Researcher: The target is the bacteriophage T5 Orf172 DNA-binding domain-containing protein, from Enterobacterales; the stretch used may be one domain of it. Residues are numbered straight along each chain as shown.
Target sequence: MLEAITPIYEGKAELINKQIAPIVDKFERGYLYVLRLTNGYTKIGISADPTLRLKSLKRGLRSTGVEFDKLWLSVSHINYKENEKEALSFLAEKKKDGEFFKVSFKEALSVVKDLSVKTSFSLEEVEEKEAQRAKFNNWLNDIHGLPRQQKN
Starting nanobody, the first parent sequence: QVQLQESGGGLVQAGGSLRLSCAASGGTFSYFSVGWFRQAPGKEREFVAASPGNSPSTYYADSVRGRFTISRDNAKNTVYLEMNSLKPEDTAVYYCAAQYGAIVVEFFEKYAQFWGQGTQVTVSS

Computed backbone of the complex, before any changes:
């Protein structure tokens, strides 16, 4: 079931470093973020580890005099890659420089606030994922001459 | 859906101890950030403690630091709040709250996805 996207943080970007614990969910969950720079450009991006991602982006800007201004950071969710693609499609006609768009923070937020999130898998989806895992493992076992694994 | 159930509240004398429990169902608990809030009569609800997802870090309000300990048992989908050296001003309804993924502590109350019904703690003089 899809839910309305909500943030875990919105405000000045320098405050994000205070009390966010990293969640390592790189293969199944991640975060969508909106980051405004002091030069008026805004990035919409994703990361499984937003603290590390923001640190890396800040390092890349160190020599430019450009700083972070505002940050909006989503709840952790499963469909974050799809949500990034959808959000960026709404900005396809906007002027950009690399991965940064010449749009206001408010305009970028209006794009992401209408997105939906999936925060958990259904029982049926878990069963399907386990069946697909078993099928892949059986393929691996077949090419190595090992016994097949049954679906759980 | 995720459901939270608090337990362990009650009446205790000042200086005493209680342990609150928050049991969660309906999700992969290791991905939840979980915390405790409290609301005294006539006051706004306030943050007490938080145990973010799969991080060993813990966070406490200044008024309880050193007296309260939050801990979690992911195998049992349960979070605990051990309260020691209790004072009359600790009297409140204590609420468990949870959110998938990371939290920013000052925004946790605003954006928490799941809440328990609360458990009363009363500390007598």
């Amino acid at each position: 079931m899809l839910e309305a996207i909500t943030p875990i943080y919105e405000g000045k970007a320098e405050l994000i470093n205070k009390q966010i614990a990293p969640i390592v969910d790189k293969f199944e969950r991640g975060y969508l973020y909106v980051l405004r720079l002091t030069n008026g450009y805004t990035k919409i991006g994703i990361s499984a580890d937003p603290t590390l991602r923001l640190k890396s982006l800040k390092r890349g800007l160190r020599s430019t005099g450009v700083e972070f201004d505002k940050l909006w950071l989503s709840v952790s969710h499963i469909n974050y890659k799809e949500n990034e693609k959808e959000a960026l499609s709404f900005l396809a006609e906007k002027k950009k420089d690399g991965e940064f768009f010449k749009v206001s923070f408010k305009e970028a937020l209006s794009v992401v606030k209408d997105l939906s999130v999936k925060t958990s898998f259904s029982l049926e989806e878990v069963e399907e994922k386990e069946a697909q895992r078993a099928k892949f493992n059986n393929w691996l076992n077949d090419i190595h001459g090992l016994p097949r694994q049954q679906k759980n | 859906q995720v459901q939270l159930q608090e337990s362990g509240g009650g009446l205790v004398q000042a200086g005493g101890s209680l342990r609150l429990s928050c049991a969660a169902s309906g999700g992969t608990f290791s991905y939840f950030s979980v915390g405790w809030f409290r609301q005294a009569p006539g006051k706004e609800r306030e943050f007490v403690a938080a145990s973010p997802g799969n991080s060993p870090s813990t966070y406490y309000a200044d008024s309880v630091r050193g007296r309260f300990t939050i801990s979690r048992d992911n195998a049992k989908n349960t979070v605990y709040l051990e309260m020691n050296s209790l004072k009359p001003e600790d009297t409140a309804v204590y609420y468990c709250a949870a959110q998938y993924g990371a939290i920013v502590v000052e925004f946790f109350e605003k954006y928490a996805q799941f809440w328990g019904q609360g458990t009363q703690v009363t500390v007598s003089s």

Modeller: Structures and effects here are both computed: each complex is a prediction, judged at its modelled binding interface, and nothing has been measured.

Researcher: Take G101->A, in the binder's CDR3. G101 only grazes the target's I23, Y31 and S76. Would this mutation be a gain or a loss for binding to the target?

Modeller: A loss, and a large one, by prediction. With A101 the model no longer settles on a placement it can trust, so there are no new contacts to read. The likely reason is size: even one added methyl group may be too much here, or may stiffen a loop that needs glycine's freedom. G101 stays.

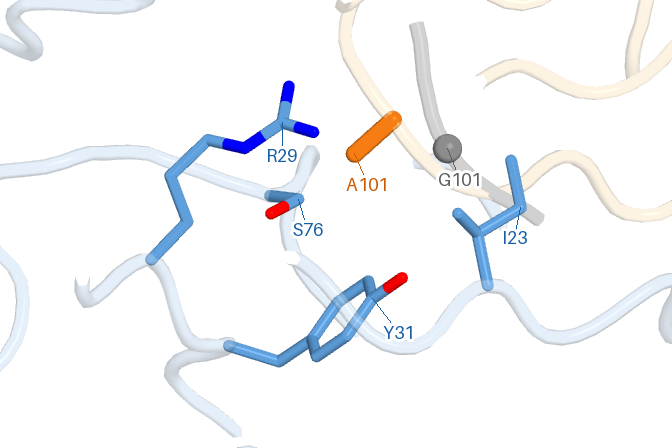
G101->A in close-up, with the old side chain gray, the new one orange, and target residues I23, R29, Y31 and S76 blue. Dashes in these pictures mark polar contacts in a single prediction; some don't hold up in repeat predictions, and the text doesn't count them.

Researcher: Next is E106->R, also in CDR3. E106 lightly touches the target's L15 and Q19. What is the impact on the binding strength of this binder?

Modeller: Predicted binding strength drops sharply. R106 comes without a dependable pose, so its contacts can't be described. The mutation swaps a negative side chain for a longer, positive one, and that reversal of charge is the likeliest culprit, though E106's light contacts don't prove it. The parent sequence is unchanged.

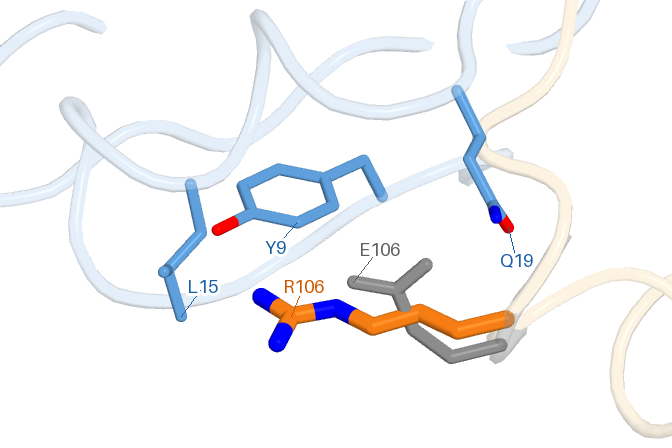
E106->R, the variant laid onto the earlier design's pose, with target residues Y9, L15 and Q19.

Researcher: Moving to CDR2, Y59->S. Y59 brushes the target's Q19 and I20 with its ring. Does this mutation cost us anything in binding to the target?

Modeller: No real cost; predicted binding holds about level. S59 has no steady contact with the target, while the binder's Q99 now packs against the target's I8. Serine is far smaller than tyrosine, so the lost touch was probably worth little, or the new one offsets it. With no gain to show, the design isn't adopted and Y59 stays.

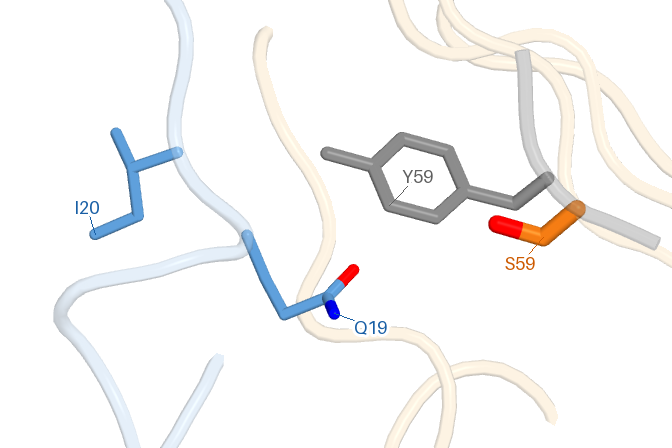
Y59->S in close-up, beside target residues Q19 and I20.

Researcher: Back in CDR3, Y100->I. Y100 lies against the target's T119 and S120. Rank it against the parent sequence: which binds the target more strongly?

Modeller: The variant is predicted to bind more strongly, by a clear margin. I100 keeps T119, gives up S120 and picks up the target's R29. A compact aliphatic side chain plausibly nestles here better than a bulky ring, resting on the carbon part of the arginine. Y100->I is carried forward, so the parent sequence now has I100.

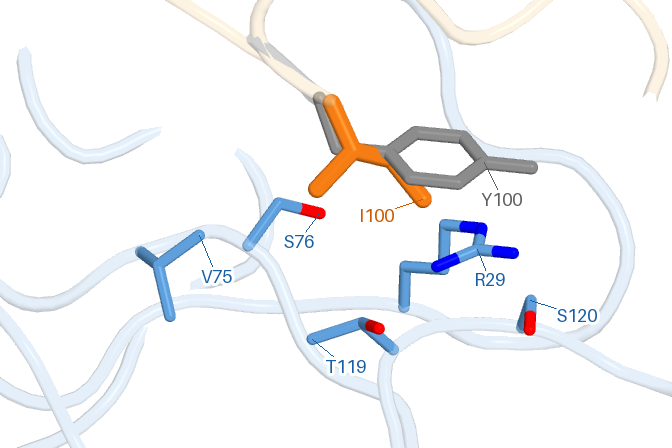
Y100->I in close-up, with target residues R29, V75, S76, T119 and S120.

Researcher: On that new parent, Y111->H, towards the end of CDR3. Y111 packs against the target's P7 and I8. How does the mutation alter the way the binder recognises the target?

Modeller: Predicted recognition worsens badly. The model gives no trustworthy position for H111. P7 and I8 are both hydrophobic, and histidine is smaller and more polar than tyrosine, so it probably covers them less well. Y111 stays.

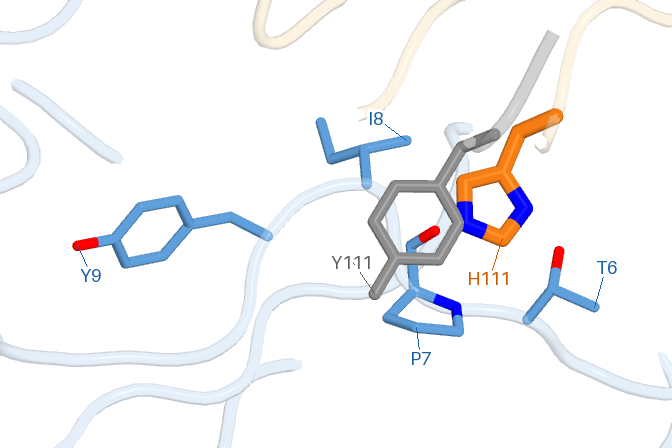
Y111->H in close-up, with target residues T6, P7, I8 and Y9.

Researcher: V104->I, in the middle of CDR3. V104 sits against the target's Y9, I16 and Q19. Would adding one carbon be a gain or a loss?

Modeller: A loss, according to the prediction, though not among the most severe. I104 holds on to Y9 but trades I16 and Q19 for I20. The side chain is just as greasy as before, so the likely problem is room: the extra carbon seems to shift how the residue sits. V104 stays.

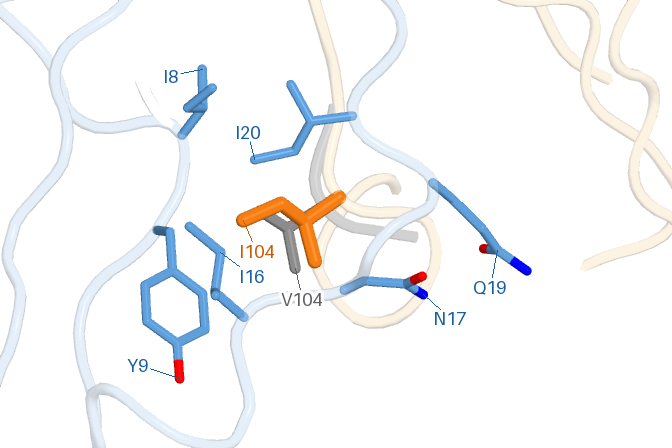
V104->I in close-up, with target residues I8, Y9, I16, N17, Q19 and I20.

Researcher: The same position, then, with V104->L. The valine being replaced has the same neighbours, Y9, I16 and Q19. What does leucine do to binding strength?

Modeller: Predicted binding strength falls steeply, further than with isoleucine. No reliable pose emerges for L104. Leucine is also hydrophobic and also larger than valine, which again points to size and shape rather than polarity. The parent sequence keeps V104.

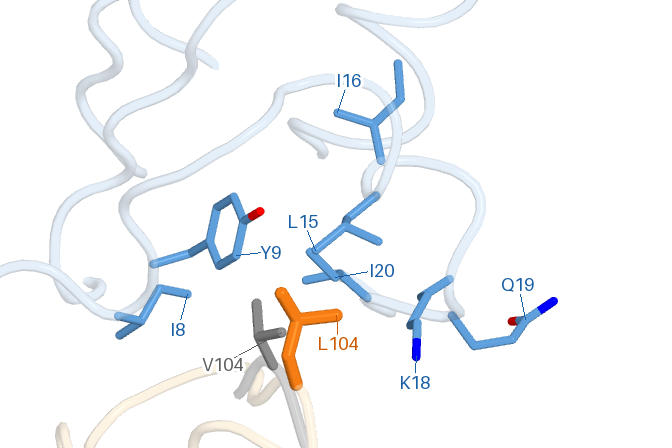
V104->L in close-up, with target residues I8, Y9, L15, I16, K18, Q19 and I20.

Researcher: One residue earlier, I103->M. I103 pairs with the target's A21 through a hydrogen bond between the two backbones. Does methionine cost us anything?

Modeller: Yes, some binding is lost in the prediction. The backbone bond to A21 is gone, and M103 merely skims the target's Q19. Methionine is longer and floppier than isoleucine, so it may not hold this part of the loop as well, but that is a tentative reading. I103 stays.

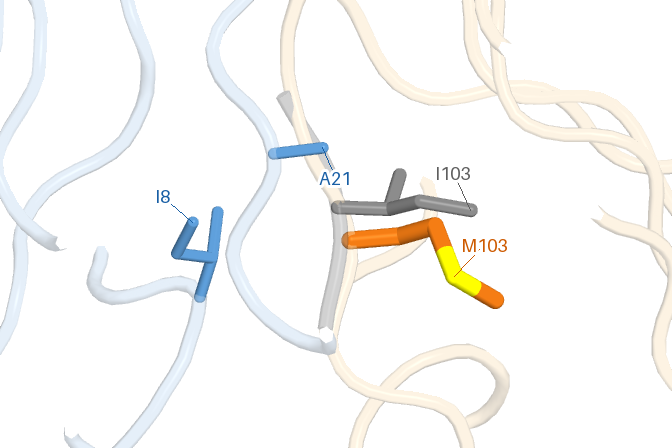
I103->M in close-up, with target residues I8 and A21.

Researcher: V105->Q, again in CDR3. V105 makes only slight contact with the target's Q19. Which is expected to bind more strongly, this design or the parent sequence?

Modeller: The parent, by a wide margin. The binder's whole predicted placement moves. Q105 now packs on the target's I20, Y59 packs on I20 too and hydrogen-bonds to its backbone, and A102 swaps the target's Y31 for I23. So there are new contacts, yet a much poorer prediction. A polar side chain in place of a hydrophobic one may upset the loop, but the contacts don't settle it. V105 stays.

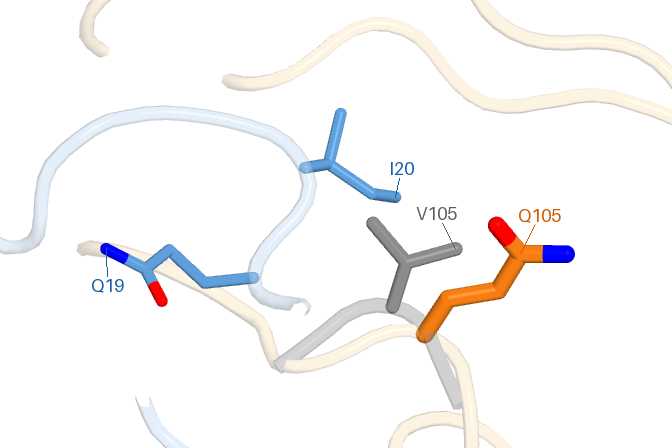
V105->Q in close-up, with target residues Q19 and I20.

Researcher: F107->L, further along CDR3. F107 packs its ring on the target's Y9. How does the mutation alter recognition?

Modeller: Recognition is predicted to become much worse. L107 can't be placed with confidence. Leucine stays hydrophobic but has neither a ring to lay against Y9 nor a polar group to offer instead, which may be why it fails. F107 stays for now.

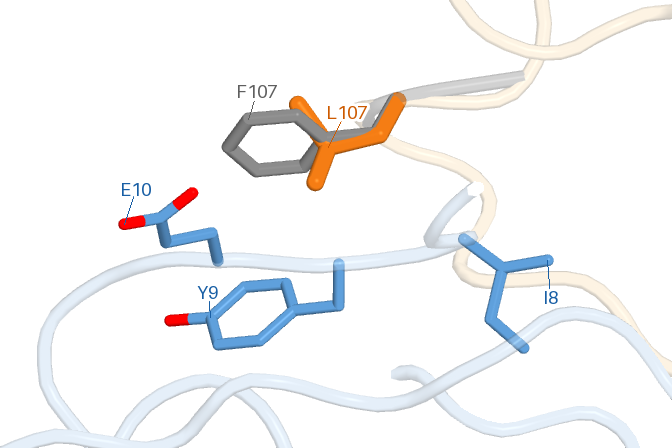
F107->L, the variant laid onto the earlier design's pose, with target residues I8, Y9 and E10.

Researcher: In CDR1, F32->L. F32 barely reaches the target's I23. Gain or loss?

Modeller: A predicted loss, of moderate size. L32 has no lasting contact with the target. Elsewhere the binder's Y31 comes to pack on the target's R29, and V104 on I20, but these don't rescue the design. Perhaps the aromatic ring of F32 supports the shape of the binder more than it grips the target; the contacts alone can't say. F32 stays.

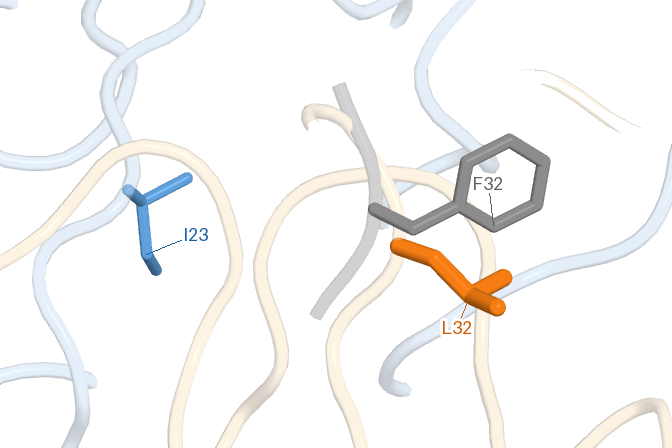
F32->L in close-up, near target residue I23.

Researcher: Position 107 again, this time F107->Q. The phenylalanine rests on the target's Y9. What is the impact on binding strength?

Modeller: Predicted binding strength increases clearly. Q107 still packs on Y9, and its side chain adds a hydrogen bond to the backbone of the target's E10. Glutamine's polar end probably earns its place through that bond. F107->Q is carried forward, so the parent sequence now has both I100 and Q107.

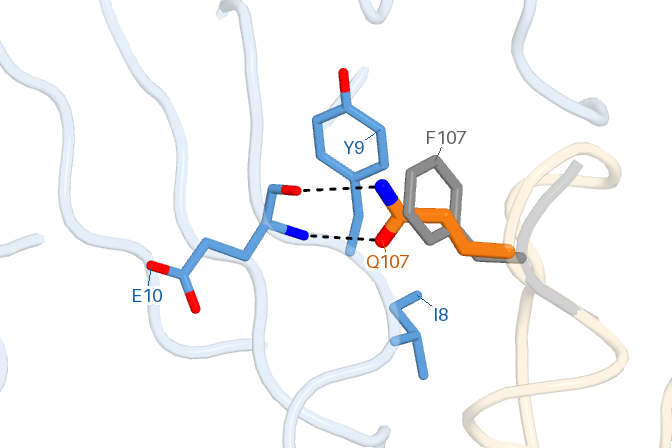
F107->Q in close-up, with target residues I8, Y9 and E10.

Researcher: G53->A, in CDR2. G53 just touches the target's I23. Does the extra methyl group cost us anything?

Modeller: Yes, a great deal of binding, as predicted. A53 itself only grazes the target's V24, but the binder shifts as a whole: Q99 loses I8, I100 loses R29, and Y31 ends up on the target's V126. Alanine is only slightly larger than glycine, yet this turn may have no space or flexibility to spare. G53 stays.

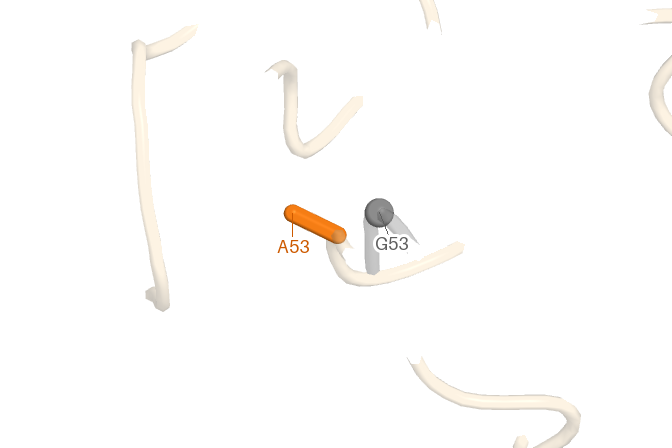
G53->A, with the old binder laid onto the new pose; no target residue lies close enough to be drawn.

Researcher: Q107->Y puts a ring back at 107. Q107 packs on the target's Y9 and bonds to the backbone of E10. Which ranks higher, this design or the parent sequence?

Modeller: The parent sequence, which is predicted to bind far more strongly. Y107 still packs on Y9, but the hydrogen bond to E10 is missing, and I100 loses its contact with R29. Tyrosine is bulkier than glutamine, and here its hydroxyl doesn't replace the lost bond, which probably explains part of the drop. Q107 stays.

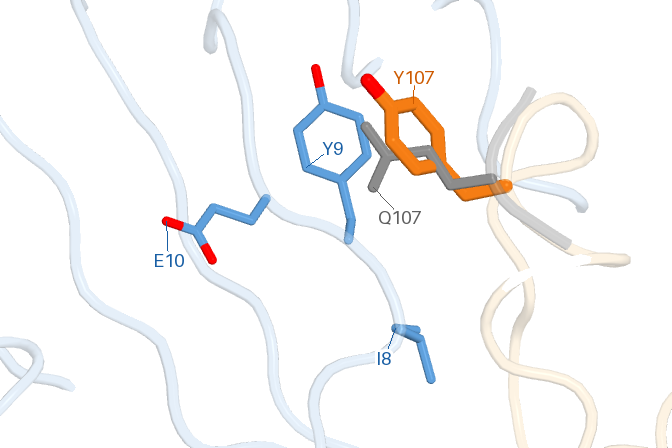
Q107->Y in close-up, with target residues I8, Y9 and E10.

Researcher: I103->Y. In the current parent, I103 lightly touches the target's I8 and I20. How does tyrosine alter recognition?

Modeller: Recognition is predicted to suffer heavily. The model finds no convincing pose for Y103. A large ring is probably too big for a spot that isoleucine fills with light contacts. I103 stays.

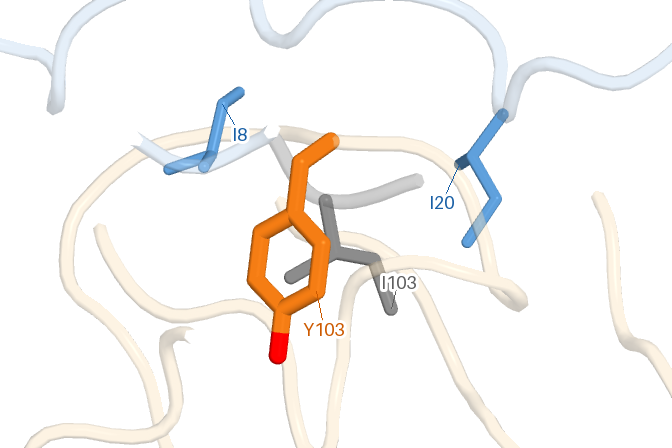
I103->Y, the variant laid onto the earlier design's pose, with target residues I8 and I20.

Researcher: N54->G, in CDR2. N54 comes just within reach of the target's I23 and V24. Would losing its side chain be a gain or a loss?

Modeller: Neither one; the two designs are predicted to be about equal. G54 still brushes V24 but no longer I23. Asparagine's polar group has no partner among these hydrophobic neighbours, so removing it probably gives up little. N54 stays, since nothing is gained.

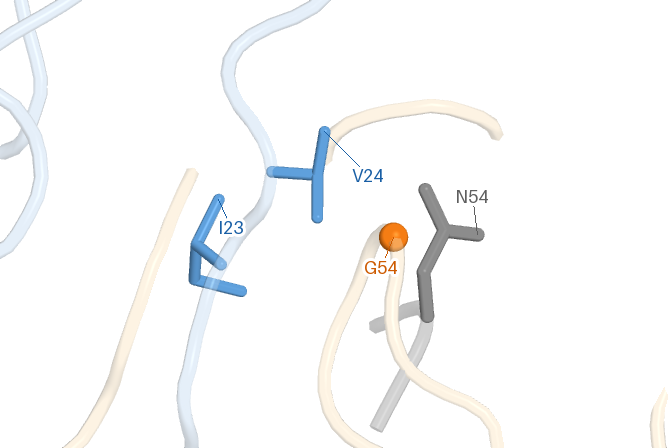
N54->G in close-up, with target residues I23 and V24.

Researcher: Also in CDR2, P52->V. P52 lightly meets the target's A21 and I23. What happens to binding strength?

Modeller: Predicted binding strength is essentially unaffected. V52 packs more firmly on the same A21 and I23, and the binder's E106 gains a hydrogen bond to the target's Q19. Both side chains are small and hydrophobic, which fits an even result, though why the added contacts bring no benefit isn't clear. P52 stays.

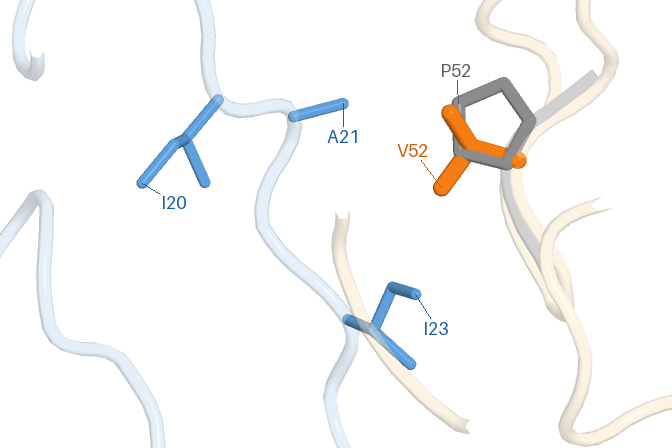
P52->V in close-up, with target residues I20, A21 and I23.

Researcher: I103->L, a hydrophobic side chain of the same size. I103 has those light contacts with the target's I8 and I20. Does the swap cost us anything?

Modeller: Yes, it is predicted to lose some binding. L103 forms a backbone-to-backbone hydrogen bond with the target's A21, and Y31 packs on R29, but I100 loses R29. So that backbone bond isn't enough to make a good design. Leucine branches at a different point from isoleucine, and that difference in shape may be what matters. I103 stays.

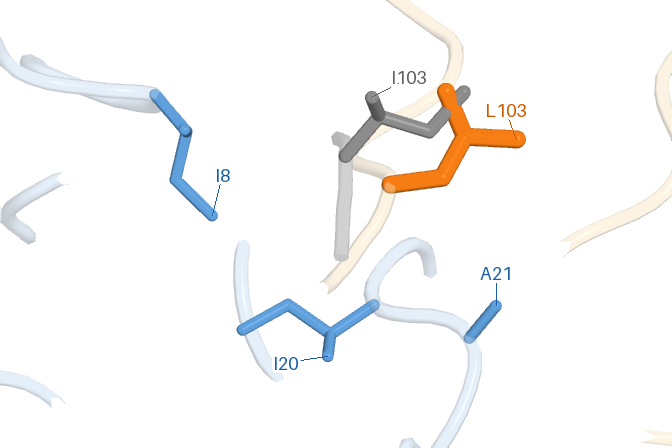
I103->L in close-up, with target residues I8, I20 and A21.

Researcher: Which design stands as the overall best?

Modeller: The parent sequence carrying Y100->I and F107->Q. It is predicted to be far better than the starting nanobody, although its modelled interface earns only moderate confidence.
Best design: QVQLQESGGGLVQAGGSLRLSCAASGGTFSYFSVGWFRQAPGKEREFVAASPGNSPSTYYADSVRGRFTISRDNAKNTVYLEMNSLKPEDTAVYYCAAQIGAIVVEQFEKYAQFWGQGTQVTVSS

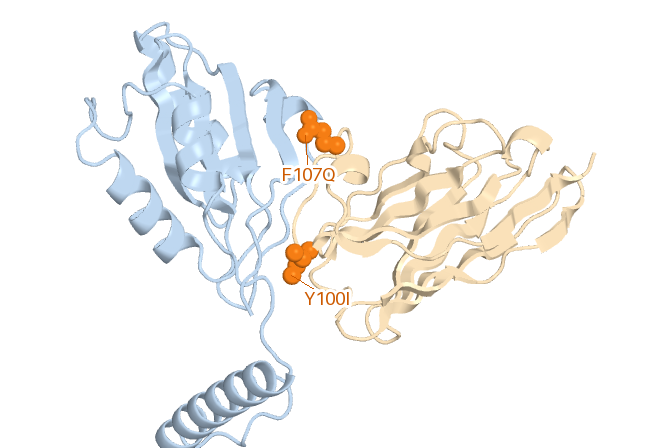
The whole final complex, target pale blue and binder pale orange, with the changed side chains I100 and Q107 as orange spheres.

Researcher: What, then, does this target want from a binder?

Modeller: The predictions favor a CDR3 that carries most of the interface, laid along the target's strand residues I8, Y9 and E10 and reaching R29 and T119. At 107 they favor a side chain that can both rest on Y9 and hydrogen-bond to the backbone of E10. Glutamine does both; phenylalanine does less well, and leucine and tyrosine do poorly. At 100, compact and aliphatic isoleucine beats tyrosine, the only comparison made there. At 111, tyrosine suits the hydrophobic P7 and I8 better than histidine.

Researcher: And the rest of the loop?

Modeller: It looks tightly fitted. Position 104 favors valine, with isoleucine worse and leucine worse still. Position 103 favors isoleucine over methionine, leucine and tyrosine, with or without the backbone bond to A21. Single tests also favor keeping G101, V105 and E106, so avoid added bulk at the first, a polar glutamine at the second and a positive charge at the third.

Researcher: Outside CDR3?

Modeller: Y31 packs on the target's K26 and F27 in the final model, but no mutation tests it. F32 and G53 are better left alone, despite their faint contacts. P52, N54 and Y59 tolerate the changes tried, so they seem to offer freedom rather than strength. The broader lesson is that more contacts don't guarantee a better prediction: V105->Q gains several and still falls far behind.